Mutating a minibinder against a metazoan F5/8 type C domain

The target is an F5/8 type C domain-containing protein from Metazoa, possibly one domain of it: MFDLALLSAGACIAEVTSSDVNYPPENIIDGTNETFWTTTGLYPQHFIISFTSPVLIQTVEIKCVNVKGLLVDRSVQNVPEDFERIQKRVLDHVEGQQQTEEFQLADDTTAQHLKFTITSGHDHFAAVYRVHVNGRAVHQSM

The starting minibinder is: GGEIDLEYAKETYKKLKKKAENIENMSEEEIRELLDEVEKLYKELIEEYGGSEELIELVYEIIKKLKIFFIVNLVLKNQ

Folding the sequences together gives this model.
Amino acid sequence: MFDLALLSAGACIAEVTSSDVNYPPENIIDGTNETFWTTTGLYPQHFIISFTSPVLIQTVEIKCVNVKGLLVDRSVQNVPEDFERIQKRVLDHVEGQQQTEEFQLADDTTAQHLKFTITSGHDHFAAVYRVHVNGRAVHQSM
Amino acid sequence: GGEIDLEYAKETYKKLKKKAENIENMSEEEIRELLDEVEKLYKELIEEYGGSEELIELVYEIIKKLKIFFIVNLVLKNQ
Repeated sequence: MFDLALLSAGACIAEVTSSDVNYPPENIIDGTNETFWTTTGLYPQHFIISFTSPVLIQTVEIKCVNVKGLLVDRSVQNVPEDFERIQKRVLDHVEGQQQTEEFQLADDTTAQHLKFTITSGHDHFAAVYRVHVNGRAVHQSM
Repeated sequence: GGEIDLEYAKETYKKLKKKAENIENMSEEEIRELLDEVEKLYKELIEEYGGSEELIELVYEIIKKLKIFFIVNLVLKNQ
């Protein structure tokens, strides 16, 4: 299993609803916990991670701040459309600390796109430091 | 009803922008209160005039400034 949500692995941010030039959404998938993307618009806000090909996902982990409502959706289409809900969480506020949430997904969870929607927050803004997607490419195992 | 007048919105914007220029002297609670006011104005403008009105972009710039300042102070200070 490998982290599939990396710029170096060919993943990209296909869409984001708000951004600041100093804290762009690519910071979510740059492989470090030191950089972040931050919401600058009103909730809900989302970003979409797209992989180079369909992947089979085992786990997803998100490191963030001030996130309360979180939805995770997947799409198997060639374009980031036709999303299906796979996770819904309400994250607790931890004063002075980052939030970490890990999802163990069903064995047959495939995707080419993952959409993360922050529906609400513990403050007027939220930040996402890292998304970690452990899995494998579907067609490479042939 | 719930219709916001554009001249009233412009005057409110000027007031909020002036408050935001003093951000370095504001407490966390004062910044949150200002964000509540600016986000309310932004929401009302979007509802009445849609996303293409020039004032909406100006109000959004205040929101962005306040949020980035707050993030830097909240996140970096707790490092």

Every structure and binding outcome described here is a computational prediction, not a measurement.

Round 1. I71W and L74T go into helix 3 of the starting binder, our first reference. I71 rests against target F36, T38 and F125, while L74 only grazes F125. Predicted binding is greatly reduced, and the variant cannot be placed reliably on the target. Tryptophan may be too bulky for position 71, but the two mutations cannot be judged separately.

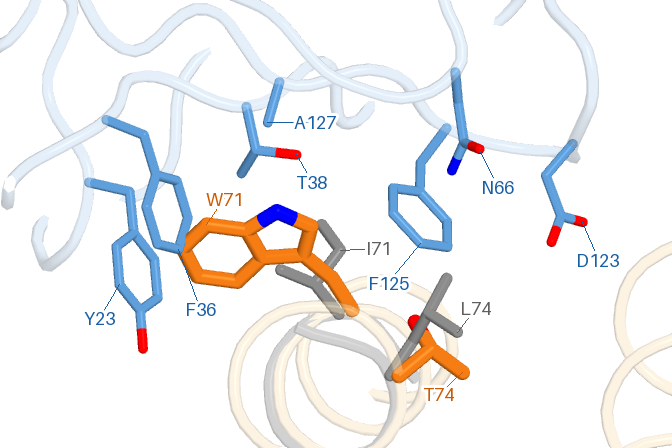
I71W and L74T laid onto the reference pose near target Y23, F36, T38 and F125, with old side chains gray, new ones orange and target residues blue. Throughout, dashed lines are the polar contacts of just the one model drawn; only those that persist from model to model count as bonds in the text.

Round 2. E39D shortens a helix 2 glutamate that touches target L42 and H124 and hydrogen-bonds to the histidine. The mutation is computed to be unfavorable, and no convincing pose emerges. The charge is the same, so the likely problem is reach: aspartate is a methylene shorter.

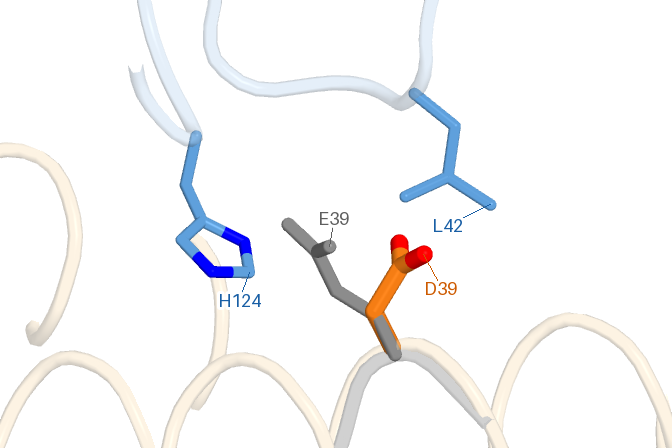
E39D laid onto the reference pose beside target L42 and H124.

Round 3. K43Y puts an aromatic ring on helix 2, where the lysine just brushes target L42. The variant underperforms in silico and its placement is uncertain. So faint an original contact does little to explain why.

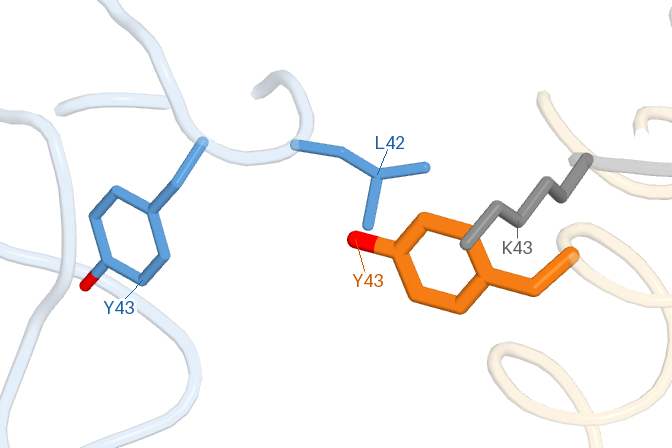
K43Y with target L42 and Y43.

Round 4. D36E lengthens a helix 2 side chain that hydrogen-bonds to target H124, and L74S trims the leucine at the edge of target F125. Together they are expected to hurt, so the starting design remains the reference. Without a trustworthy pose, I cannot tell whether a disturbed hydrogen bond or the loss of nonpolar surface is responsible.

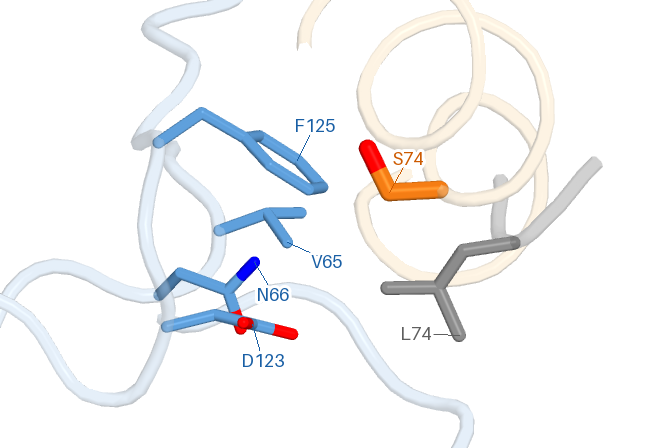
L74S laid onto the reference pose near target V65, N66, D123 and F125.

Round 5. K67M replaces a helix 3 lysine that hydrogen-bonds to the backbone of target T40, G41 and H124 and lies against T40, H124 and F125. The modelled interface deteriorates. Methionine touches the same residues without the hydrogen bonds, while binder Y60 and K64 gain bonds to the backbone of target T40 and S19, respectively. Perhaps a flexible, unbranched side chain fits too loosely to make up for what is lost.

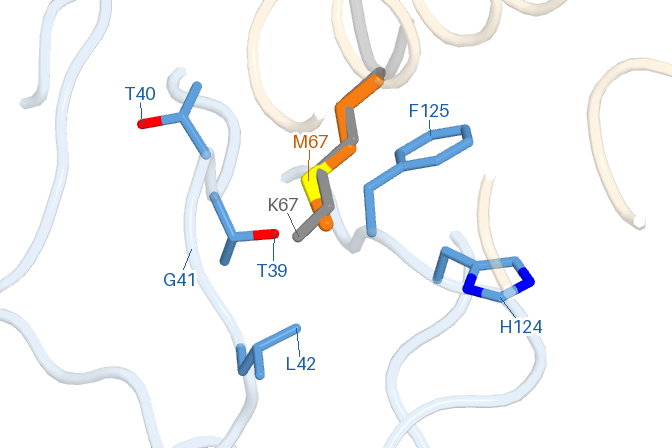
K67M among target T40, G41, H124 and F125.

Round 6. E39L swaps the glutamate contacting target L42 and H124 for a purely nonpolar residue. This is computed to be strongly unfavorable, leaving no dependable pose. Leucine might suit L42, but it cannot hydrogen-bond to H124. Taken with E39D, this suggests that the position needs both length and a polar tip.

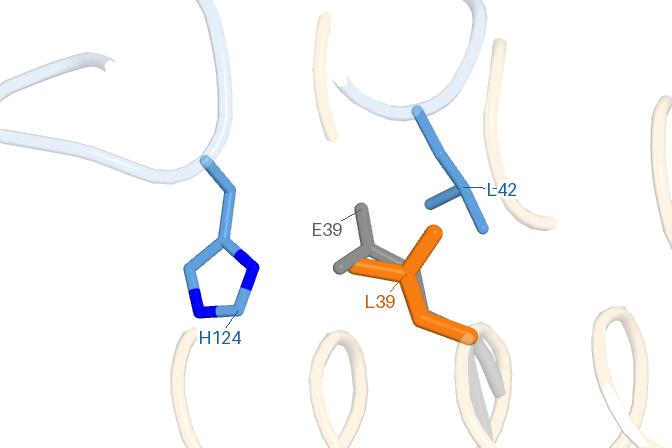
E39L laid onto the reference pose beside target L42 and H124.

Round 7. K67I puts a β-branched residue in place of the lysine bonded to the backbone of target T40, G41 and H124. Predicted binding is improved, and this variant becomes the reference. I67 sits against target T40 and F125, and binder K64 gains a hydrogen bond to the backbone of target S19. Methionine also gave up the lysine's bonds and gained the S19 bond, so the difference is probably shape, with the compact, stiffer isoleucine fitting more snugly.

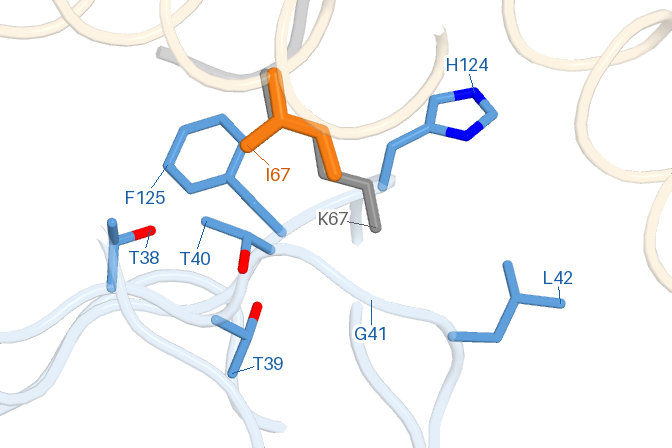
K67I among target T40, G41, H124 and F125.

Round 8. L35R and I67Q make two nonpolar contacts polar: L35 on helix 2 leans on target H124, and I67 on target T40 and F125. The pair underperforms in silico. The binder shifts, with R35 finding no stable partner and Q67 hydrogen-bonding to target D123 and the F125 backbone. Binder R32 loses its salt bridge to target D123, and binder D36 its bond to target H124. Either mutation could be responsible for the move.

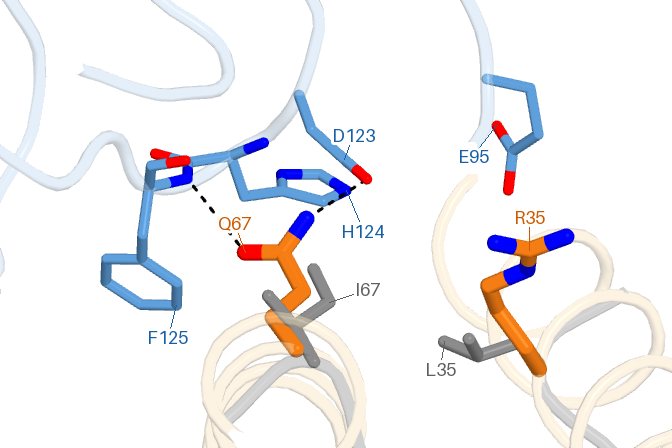
I67Q and L35R, with the old binder laid onto the new pose, near target E95, D123, H124 and F125.

Round 9. Y42E replaces the helix 2 tyrosine that lies against target L42. The mutation is expected to hurt, and the K67I design stays the reference. The pose slides so that binder E42 hydrogen-bonds to target H124, binder R32 trades target D123 for E95, and binder E39 ends up near the like-charged D123. A carboxylate is a poor partner for leucine, so the ring probably helped hold helix 2 in register.

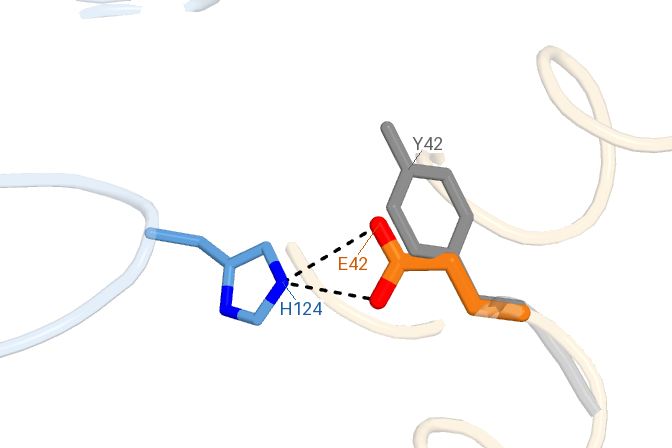
Y42E near target H124, with the old binder laid onto the new pose.

Round 10. D36E is now paired with L74W. In the reference, D36 hydrogen-bonds to target H124, and L74 has no consistent contact. The modelled interface improves, and both mutations are carried forward. E36 has no lasting partner, whereas W74 spreads over target F36, V65, F125, A127 and Y129. Binder I63 also reaches target L42, although binder Y60 lets go of target T40. A broad indole suits that largely aromatic patch, but neither mutation is tested alone, so the credit stays with the pair.

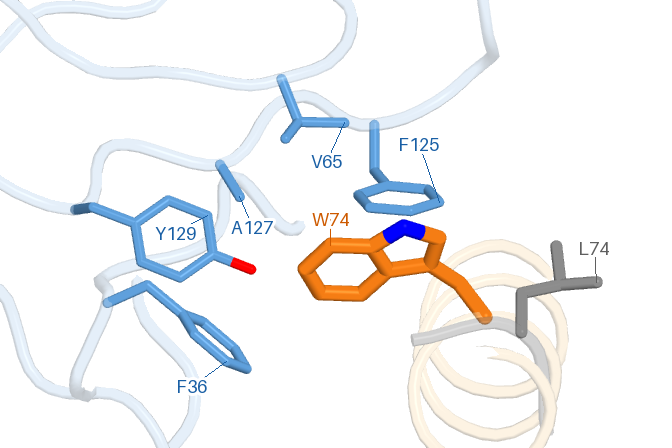
L74W with target F36, V65, F125, A127 and Y129.

Round 11. I71V removes a methyl group from a residue that now touches target Y23, T38 and F125. The variant outperforms the reference in silico and replaces it. V71 keeps those neighbors and adds target F36. Binder Y60 regains its hydrogen bond to target T40, while W74 loses touch with target A127. The smaller side chain may let helix 3 settle better among the aromatic rings.

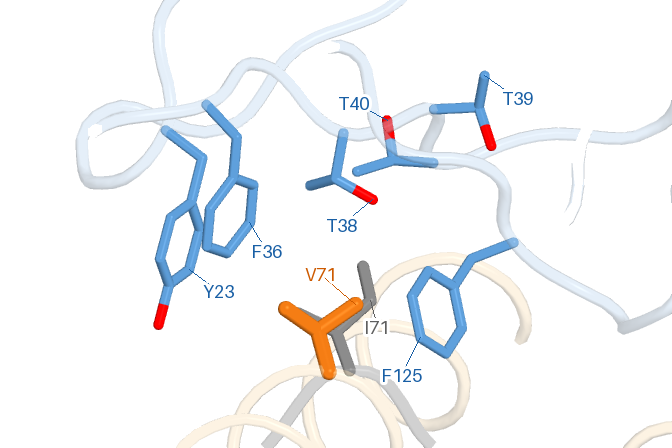
I71V among target Y23, F36, T38 and F125.

Round 12. E39R reverses the charge of the glutamate that touches target L42 and bonds to H124, and I68H replaces a helix 3 isoleucine nestled against target D20, Y23 and T40. Predicted binding is sharply reduced. R39 retains only L42, and H68 exchanges the isoleucine's packing for a hydrogen bond to D20. Binder Y60 and K64 lose their bonds to target T40 and S19. Both sites give something up, so I cannot apportion the damage.

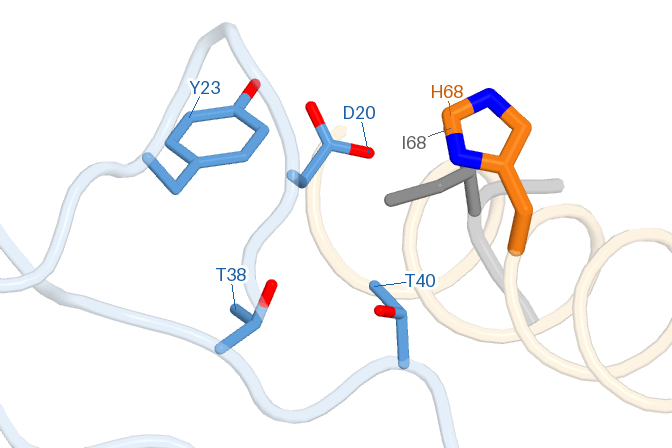
I68H near target D20, Y23, T38 and T40.

Round 13. L35E and I63T alter the leucine against target H124 and the helix 3 isoleucine against target L42. The combination is computed to be highly unfavorable. E35 hydrogen-bonds to H124 and T63 touches target G41 and L42, but binder R32 loses its salt bridge, and binder E39 and Y60 lose their bonds to target H124 and T40. E35 may compete with E39 for the histidine, or threonine may cover L42 poorly; this variant cannot distinguish the two.

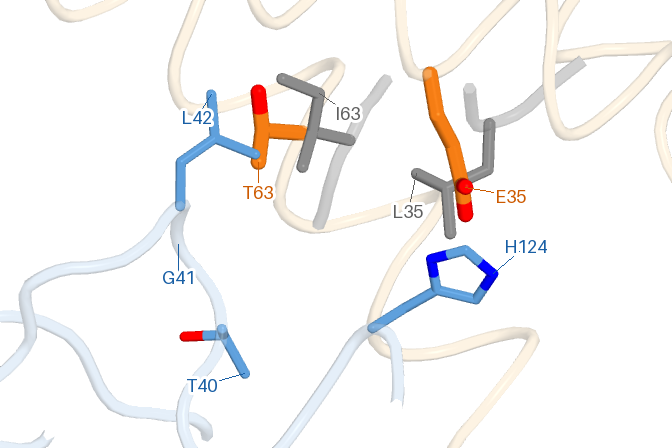
I63T and L35E near target T40, G41, L42 and H124.

Round 14. E39K puts a lysine in place of the glutamate spanning target L42 and H124. Predicted binding is essentially unchanged, and the reference keeps E39. K39 still touches L42 and hydrogen-bonds to H124, plausibly because histidine can either donate or accept. Making that bond appears to matter more than the sign of the charge; the arginine in round 12 did not make it.

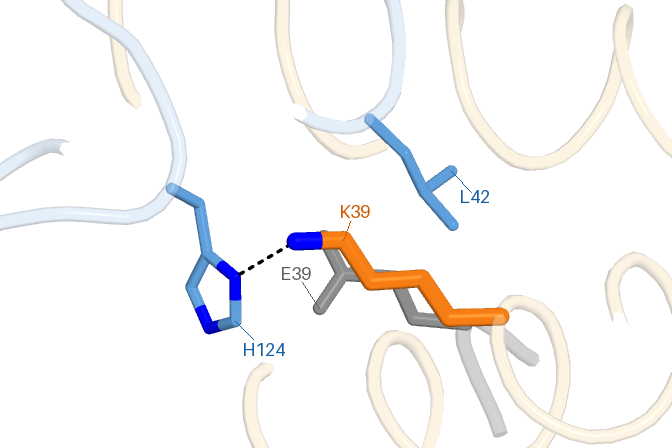
E39K beside target L42 and H124.

Round 15. F70L exchanges a helix 3 phenylalanine, in contact with target F125, for a smaller aliphatic residue. The mutation is expected to help and joins the reference. L70 touches both target H124 and F125, and binder K43 now rests on target L42. Leucine probably fits against this loop more easily than a rigid ring does.

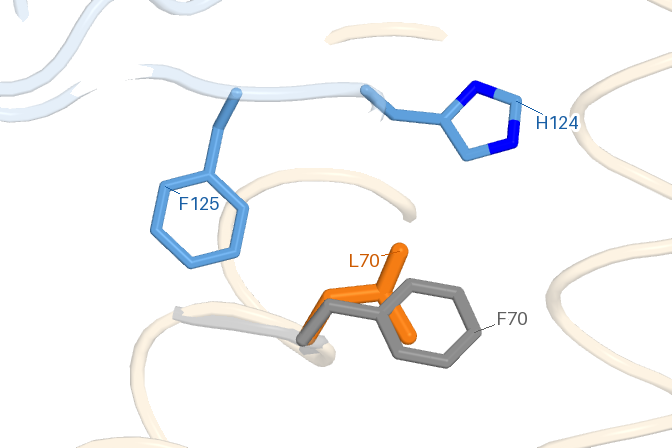
F70L beside target H124 and F125.

Round 16. E48N neutralizes a helix 2 glutamate with no regular target contact. Predicted binding stays about the same, and the mutation is not kept. The asparagine makes no consistent contact either, as befits a position outside the interface.

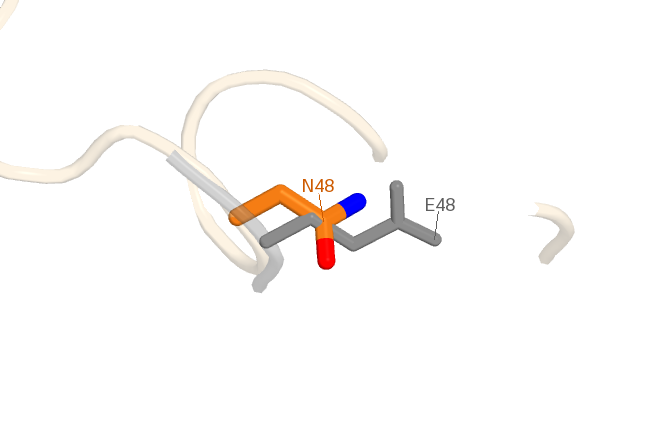
E48N, with no target residue close enough to be drawn.

The best design is the round 15 variant, carrying D36E, K67I, F70L, I71V and L74W. Its interface is modelled with confidence, and its predicted binding is much improved over the start. Its sequence is: GGEIDLEYAKETYKKLKKKAENIENMSEEEIRELLEEVEKLYKELIEEYGGSEELIELVYEIIKKLIIFLVVNWVLKNQ

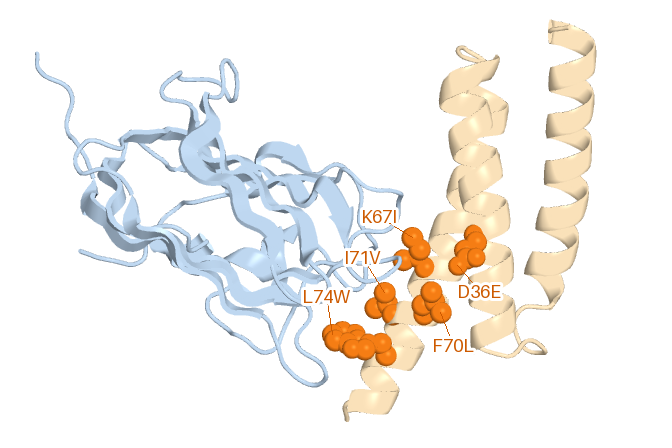
The final complex, with the target pale blue, the binder pale orange and the side chains that differ from the start as orange spheres.

For this mostly loop-built site, the predictions favor a nonpolar face on helix 3 with carefully sized side chains. They prefer isoleucine at binder position 67 against target T40 and G41, leucine at 70 against target H124 and F125, and valine at 71 among target Y23, F36, T38 and F125. There is room for bulk at 74, where tryptophan, introduced alongside D36E, extends to the strand residues V65 and Y129 of the target.

Around that core, the favored designs cover target L42 with binder Y42 and I63, target H124 with binder L35, and target Y23 with binder I68. Position 39 needs a long polar side chain that bonds to H124, either glutamate or lysine. Binder R32 pairs with target D123, and binder Y60 and K64 bond to target T40 and the S19 backbone, though these three are never mutated.

The predictions argue against aspartate or leucine at binder position 39, glutamate at 42, tyrosine at 43 and methionine at 67. Tryptophan at 71 and polar residues at 35, 63, 67, 68 and 74 are also suspect, although these substitutions are seen only in paired mutations. Throughout, trading a well-fitted nonpolar contact for a new hydrogen bond goes with poorer predicted binding.